# Substitutions in a minibinder against a PH domain-containing protein

The target was a PH domain-containing protein from leotiomyceta.

Target sequence: MSAQQQSLTDWVKQLNHAIFYQPNDEVAINTINEQVDPSLIVKINHSVYSYEQFKAGIQYTRGSGVMTLDSVSEILQWDDTEKRGGAVAHITKFTSKAKMTGNESKKTSVIISTVKWIGGQRKLTELTEVEVE

Starting binder sequence: DLNKLLREIMKELMQVMEDFFVAIDNDDDDEEELEEAIRKAKKVFERYVSALDDDGDDEDKEIAKFIYDLFYRDLKEAVRRKKKKR

In silico complex, binder last:
């Protein structure tokens, strides 16, 4: 059915799966092109990244390693007035494995995603993350 | 096309990284191998930036530098982890 019937949390989970966890690099990049707005600002701990840095960083991360989602839980969801966009807070646990060495790093992240209705669809416009190893 | 150029650079940088890990697995000269990997990566980066200088803008050069910084960080971390295993 239409994207308006999918919960915002489920939409964000699907977005994150397409970008970070599923194996097809072209799908990840196409998802960024289509469902992430170029106004995107990403904040991770003390670092701030633009849309283009995020897009390039995803290409690098997918080339150098594999991310596996170990668990994800919604903390809070807020829908805007028309329930098209809003904000979602998640806590995730994931494992990064370096392709060259097999070395693994287990990480925990709290992520706040801001979603707006732009050009007739949901688009990610902000991503703020606290990530620890 | 910036997307194609980035993929080519990524491919070359991953090859440099792979050669680096093969080399340090085989000997005790980690510092020499790190310097060689950095030198090779700088050549990749310089070729990329030179190609952009003809038709690229400042944002394209900034993104290339960002990728190089991520690569450099990963090499340094790999050496750190190997030292801890010893």
């Amino acid at each position: 059915m239409s994207a308006q019937q999918q919960s915002l949390t489920d939409w964000v989970k699907q977005l994150n799966h397409a970008i970070f966890y599923q194996p097809n690099d072209e799908v990840a990049i196409n998802t960024i092109n289509e469902q992430v707005d170029p106004s995107l600002i990403v904040k991770i701990n003390h670092s701030v990244y633009s849309y283009e840095q995020f897009k390039a960083g995803i290409q690098y991360t997918r080339g150098s390693g594999v991310m596996t989602l170990d668990s994800v839980s919604e903390i809070l969801q807020w829908d805007d007035t028309e329930k098209r966009g809003g904000a979602v807070a998640h806590i995730t646990k994931f494992t990064s494995k370096a392709k060259m060495t097999g070395n693994e790093s287990k990480k925990t992240s709290v992520i706040i995603s801001t979603v707006k209705w732009i050009g007739g669809q949901r688009k990610l416009t902000e991503l703020t993350e606290v990530e620890v190893e | 096309d910036l997307n194609k150029l980035l993929r080519e650079i990524m491919k070359e940088l991953m090859q440099v990284m792979e050669d680096f890990f093969v080399a340090i697995d085989n000997d005790d000269d980690d510092e020499e191998e790190l310097e060689e990997a950095i030198r090779k990566a700088k050549k990749v980066f310089e070729r990329y930036v030179s190609a952009l200088d003809d038709d690229g803008d400042d944002e394209d050069k900034e993104i290339a530098k960002f990728i190089y910084d991520l690569f450099y960080r990963d090499l340094k971390e790999a050496v750190r982890r190997k030292k801890k295993k010893r």

All structures and outcomes below reflect computed predictions of the interface, not laboratory measurements.

## Binder helix 3 and the target surface from Y49 to Y60

In round 1, F66S+F71M weakened predicted binding relative to the starting design, the first incumbent. In binder helix 3, F66 had rested against target Y49 and Q53, whereas the small serine reached only Q53. M71 preserved the contact with target Y60, which binder M17 now also touched. Losing Y49 was a plausible cause, although the two substitutions were not separated.

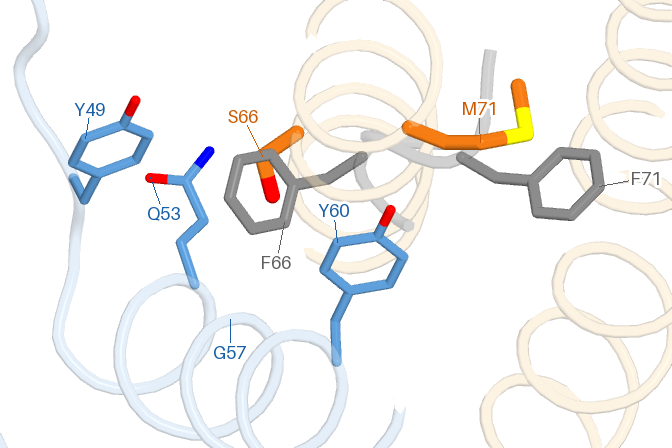
F66S+F71M near target Y49, Q53 and Y60, with old side chains in gray, new ones in orange and target residues in blue. In every panel, a dashed line is a polar contact in that particular model; the text goes by what most predictions agree on, which may be fewer bonds.

In round 2, computed binding by the F66Q variant trailed far behind that of the incumbent. With a flexible amide replacing the ring that had covered target Y49 and Q53, the binder could not be placed reliably. This suggested that the ring helped anchor helix 3.

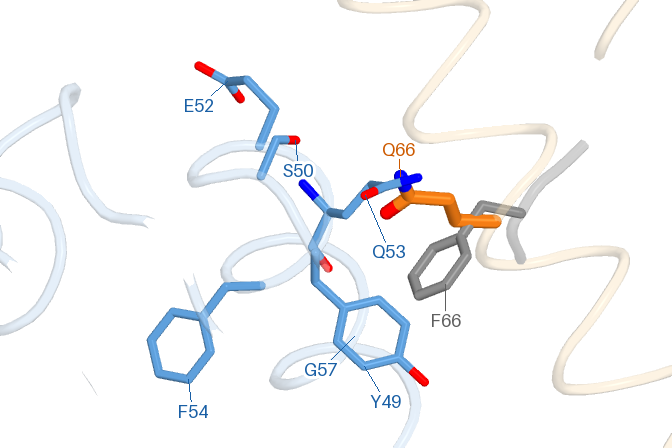
F66Q, overlaid on the incumbent's pose, near target Y49 and Q53.

Carrying M10W+L70N in round 3, the design was predicted to be a much weaker binder than the incumbent. Binder M10, in helix 1, had lain against target Q59 and Y60, and L70, in helix 3, against Y60. No dependable arrangement emerged for the variant. Crowding by tryptophan, the polarity of asparagine or both may have disturbed the packing around the tyrosine.

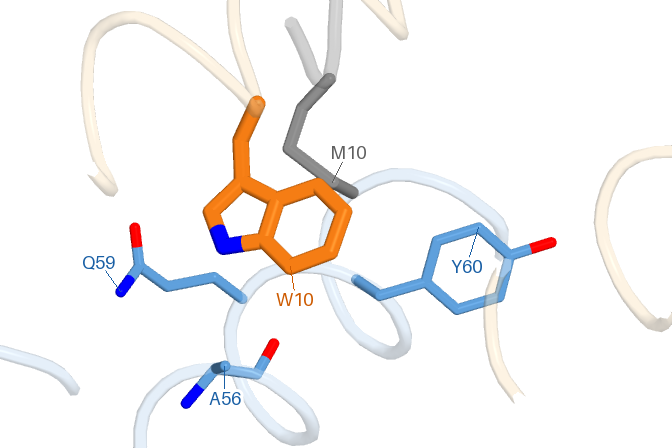
M10W with target A56, Q59 and Y60.

In round 4, the binder bearing I63K greatly underperformed the incumbent in the prediction. I63, in helix 3, had contacted target E52 and Q53. Lysine formed a salt bridge with E52 and touched A56 but left Q53. The new charge pair apparently could not make up for the fit of a compact, branched hydrophobic side chain.

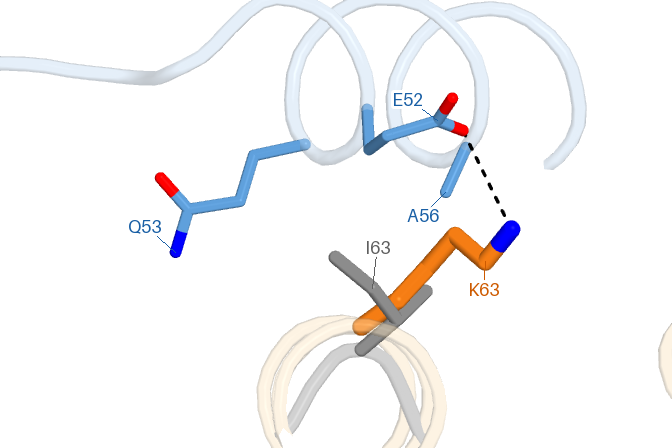
I63K with target E52, Q53 and A56.

Round 5 set F66E against the incumbent, and the incumbent held a large advantage in modelled binding. As with glutamine, the binder found no well-defined position. Glutamate removed the aromatic surface facing target Y49 and Q53 and introduced a charge that was probably costly to bury.

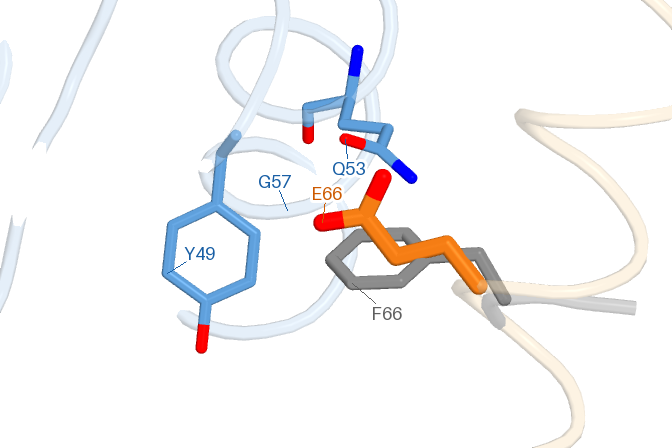
F66E, overlaid on the incumbent's pose, near target Y49, Q53 and G57.

## The start of binder helix 1 and target K55 and A56

With N3D+I67V in round 6, the binder was expected to attach more firmly, and it became the incumbent. N3, in helix 1, had only grazed target K55 and Q59, whereas the negatively charged D3 formed a salt bridge with K55. In helix 3, the shorter V67 largely withdrew from target A56 and Y60, while binder L6 gained contact with A56. The gain could have come from the charge pair, the repacking or both.

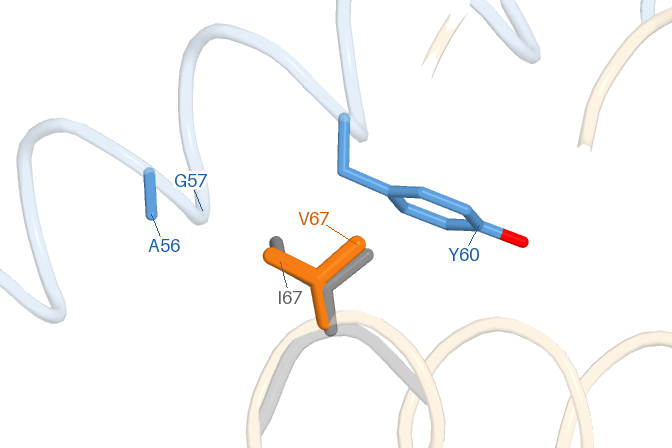
I67V with target A56, G57 and Y60.

In round 7, L6V greatly improved predicted binding and was carried forward alongside N3D+I67V. Leucine had touched target A56, and valine met both A56 and Q59. Binder D3 also settled against target K55, and binder E59 against target E52. The compact, β-branched side chain may have let both helices sit closer to the target.

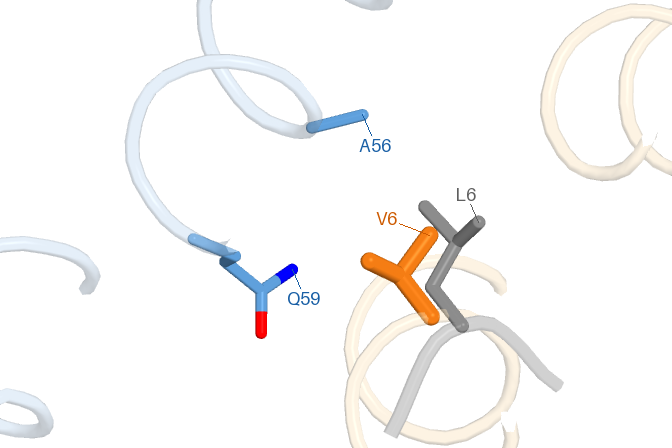
L6V with target A56 and Q59.

## Around target Y60 and the M100 loop

In round 8, modelled binding by the E18M+D74S variant fell far short of the incumbent's. Binder E18, in helix 1, had leaned on target M100, while D74, in helix 3, had both touched target Y60 and hydrogen-bonded to it. The variant's placement was uncertain. Serine may have been too short to keep that bond, but an effect of E18M could not be excluded.

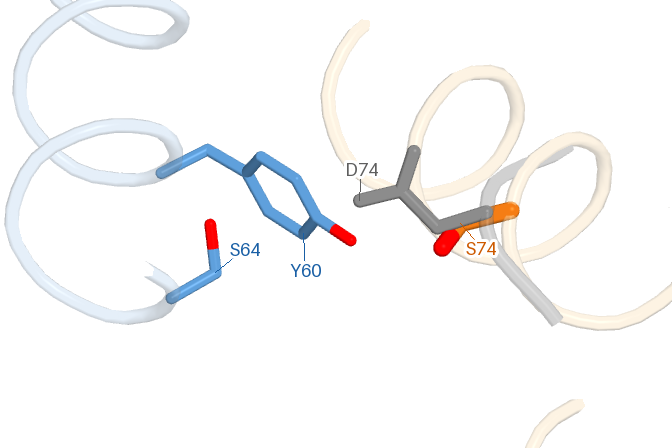
D74S, overlaid on the incumbent's pose, near target Y60 and S64.

Carrying F71W in round 9, the design was predicted to bind about as well as the incumbent, which was retained. The larger ring lay against target Y60, which F71 had only brushed. Binder M10 gained contact with target Q59, and binder R81 with target N103 and the E104 backbone. However, binder D3 lost its hydrogen bond to target N33 and its packing against K55, and binder M14 left target G63. These changes may have offset one another.

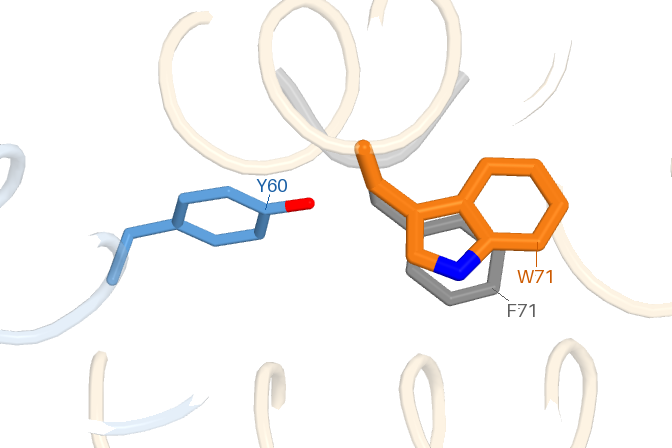
F71W with target Y60.

In round 10, the binder bearing M10I+M14D performed like the incumbent in the prediction and was not kept. In helix 1, position 10 retained target Y60 and exchanged G63 for Q59. Position 14 gave up target Y60, G63 and S64 for a salt bridge with K99, and binder D3 lost its hydrogen bond to target N33. The new charge pair possibly compensated for the lost methionine packing.

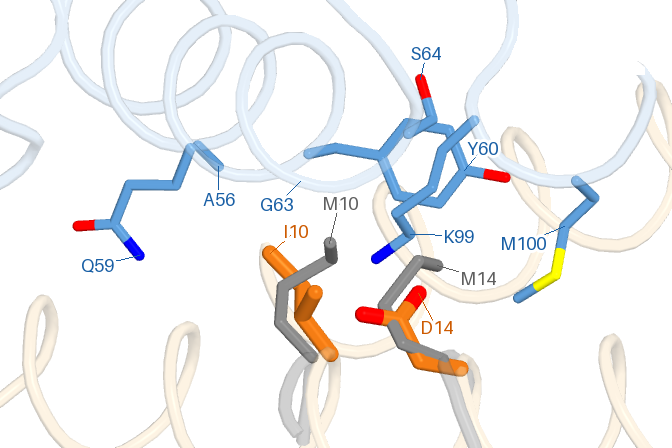
M10I+M14D with target Q59, Y60, G63, S64 and K99.

## Binder residues facing target E52 to Q59

Round 11 compared V6I with the incumbent, and computed binding was a tie, so valine stayed. Isoleucine met the same target residues, A56 and Q59. Because it matches leucine in size but branches like valine, shape seemed to matter more than volume at position 6.

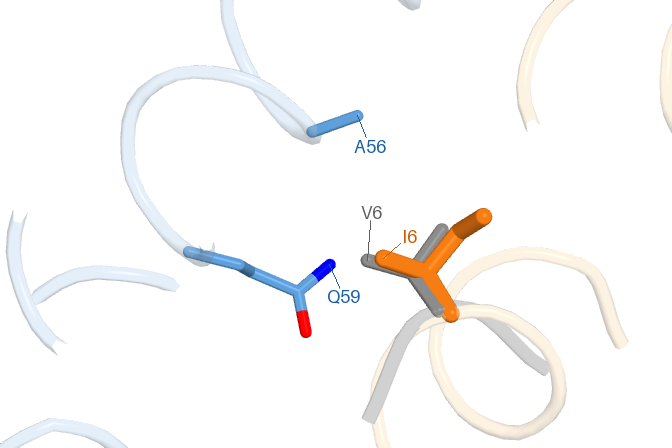
V6I with target A56 and Q59.

With D3T+E59I in round 12, the binder was expected to attach about as firmly as the incumbent, which remained in place. T3 gave up the salt bridge to target K55 and the hydrogen bond to N33, making a backbone hydrogen bond to target Q59 instead. In helix 3, I59 kept the contact with target E52, while elsewhere binder M14 lost target G63. Both substitutions removed a negative charge near E52, and reduced repulsion may have balanced the losses.

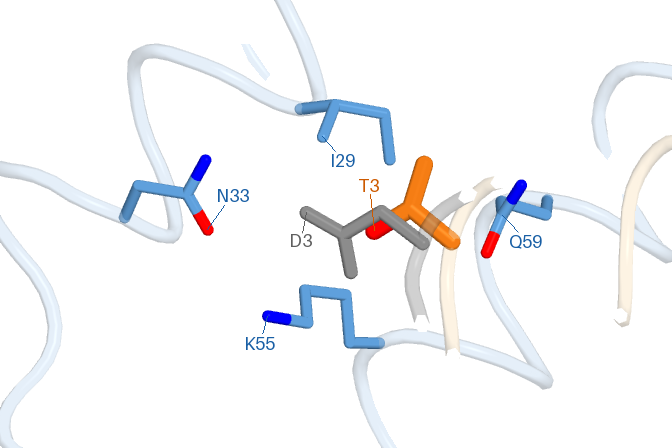
D3T with target N33, K55 and Q59.

In round 13, V6T+F66L sharply weakened predicted binding. T6 still met target A56 and Q59, and L66 still met Y49 and Q53, but the binder shifted and its D3 no longer lay against target K55. The unchanged partners explained little. A hydroxyl at position 6 or the missing ring at position 66 could each have altered the fit.

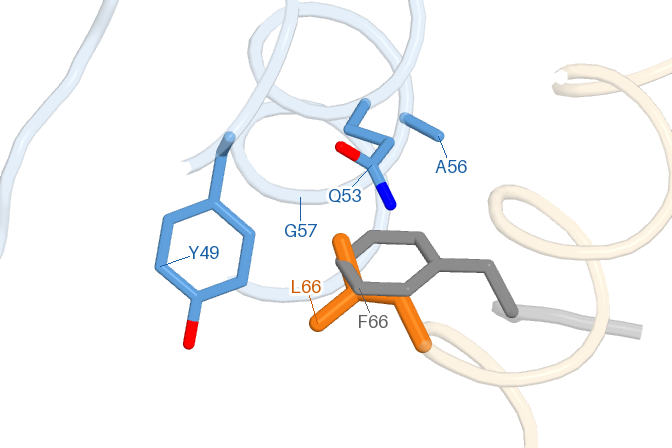
F66L with target Y49, Q53, A56 and G57.

## A binder loop and both contact helices

In round 14, computed binding by the D53E variant resembled that of the incumbent, and the substitution was not adopted. This binder loop position made no lasting contact with the target in either form, consistent with a neutral exchange of one acid for another.

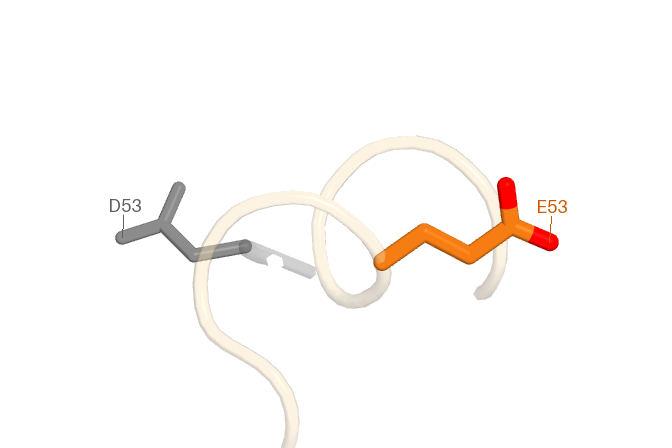
D53E, with the incumbent overlaid on the variant's pose and no target residue near enough to draw.

Carrying E18V+F71L in round 15, the design was predicted to be a weaker binder than the incumbent. V18 still touched target M100, L71 engaged target Y60 more fully than F71 had, and binder M10 gained target Q59. These contacts did not account for the decline.

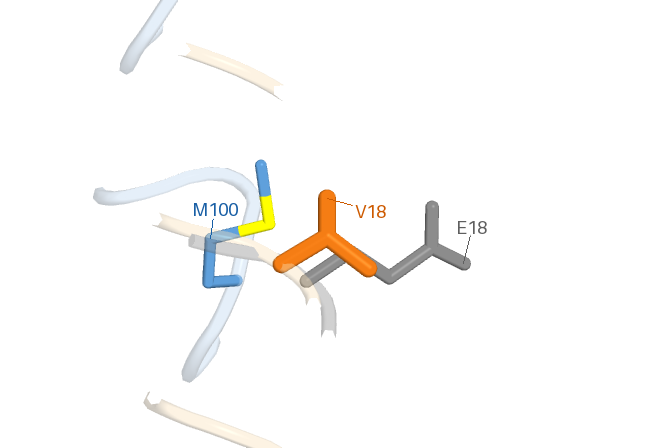
E18V with target M100.

In round 16, the binder bearing F66Y matched the incumbent in modelled binding without replacing it. Tyrosine lay against target Y49 and Q53, as phenylalanine had. Its hydroxyl was tolerated, supporting the inference that the aromatic ring was the important feature.

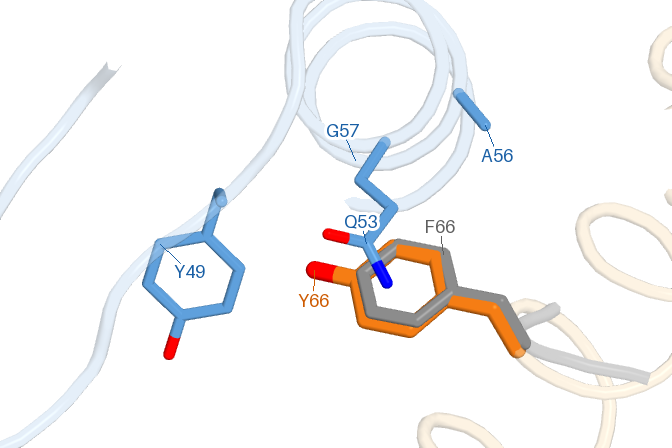
F66Y with target Y49, Q53, A56 and G57.

Round 17 set D3W+D74I against the incumbent, and the predicted advantage lay heavily with the incumbent. The variant had no trustworthy bound arrangement. Tryptophan removed the carboxylate that had engaged target N33 and K55, and the isoleucine side chain could not hydrogen-bond to target Y60. Together with round 8, this pointed toward a role for D74, although neither round isolated it.

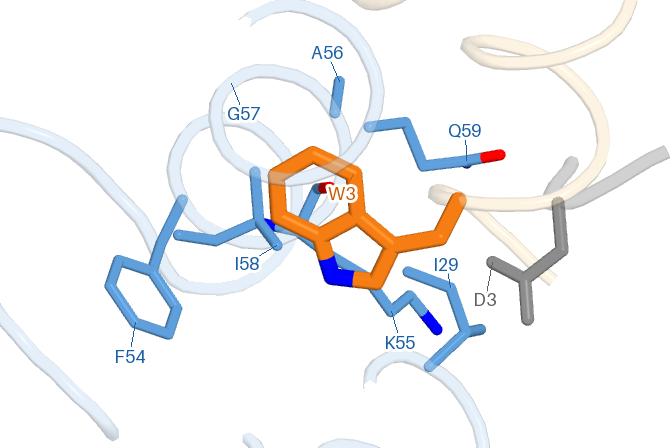
D3W, overlaid on the incumbent's pose, near target I29, K55 and Q59.

With I63Y in round 18, the binder was expected to attach far less firmly. Tyrosine kept target E52, reached A56 and hydrogen-bonded to Q59 but, like lysine, lost Q53. Binder M10 and F71 gained packing against target Q59 and Y60, respectively, while binder L2 and D3 lost theirs against E52 and K55. The bulky ring may have unsettled the start of helix 1.

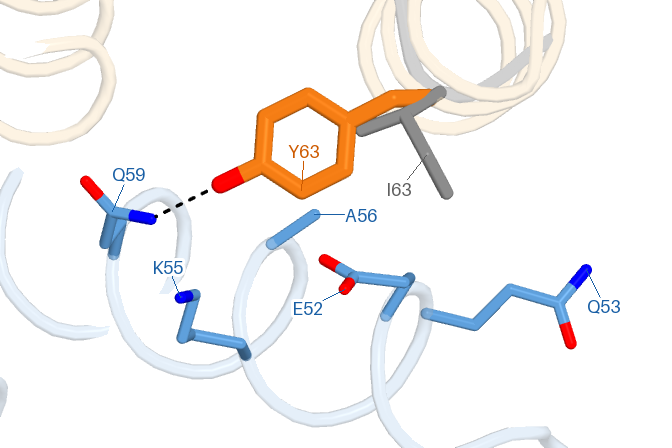
I63Y with target E52, Q53, K55, A56 and Q59.

## The whole interface

The best design was the round 7 incumbent, N3D+L6V+I67V, which was predicted to bind far better than the starting design.

Final binder sequence: DLDKLVREIMKELMQVMEDFFVAIDNDDDDEEELEEAIRKAKKVFERYVSALDDDGDDEDKEIAKFVYDLFYRDLKEAVRRKKKKR

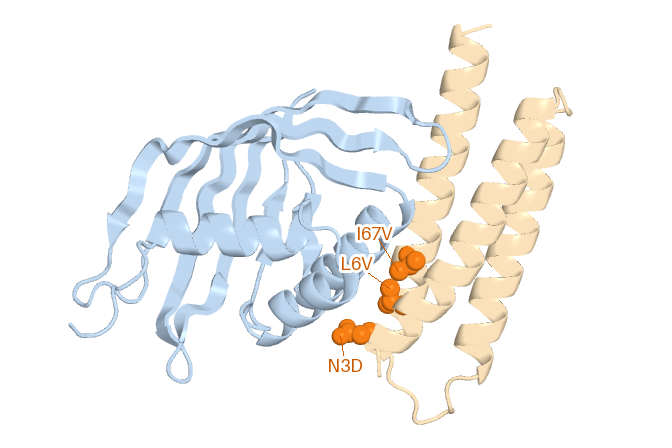
The final complex, with the target in pale blue, the binder in pale orange and the side chains of N3D+L6V+I67V as orange spheres.

The predictions favored a binder whose helices 1 and 3 fitted closely along the target helix spanning E52 to S64. The clearest preferences were for a β-branched hydrophobic residue (valine or isoleucine) at binder position 6 against target A56 and Q59, isoleucine at 63 against E52 and Q53, and an aromatic ring at 66 against Y49 and Q53.

Binder M10, M14, L70 and D74 surrounded target Y60, while M17, E18 and F21 covered the target's M100 loop. Paired substitutions suggested, less firmly, keeping medium-sized hydrophobic residues at 10 and 70 and a hydrogen-bonding aspartate at 74. An acid at position 3 suited target K55, although both D3 and M14 could be replaced in particular combinations.

The predictions disfavored leucine at 6, lysine or tyrosine at 63, and nonaromatic polar residues at 66. At position 63, even a new salt bridge or hydrogen bond did not preserve predicted binding once the original packing was lost.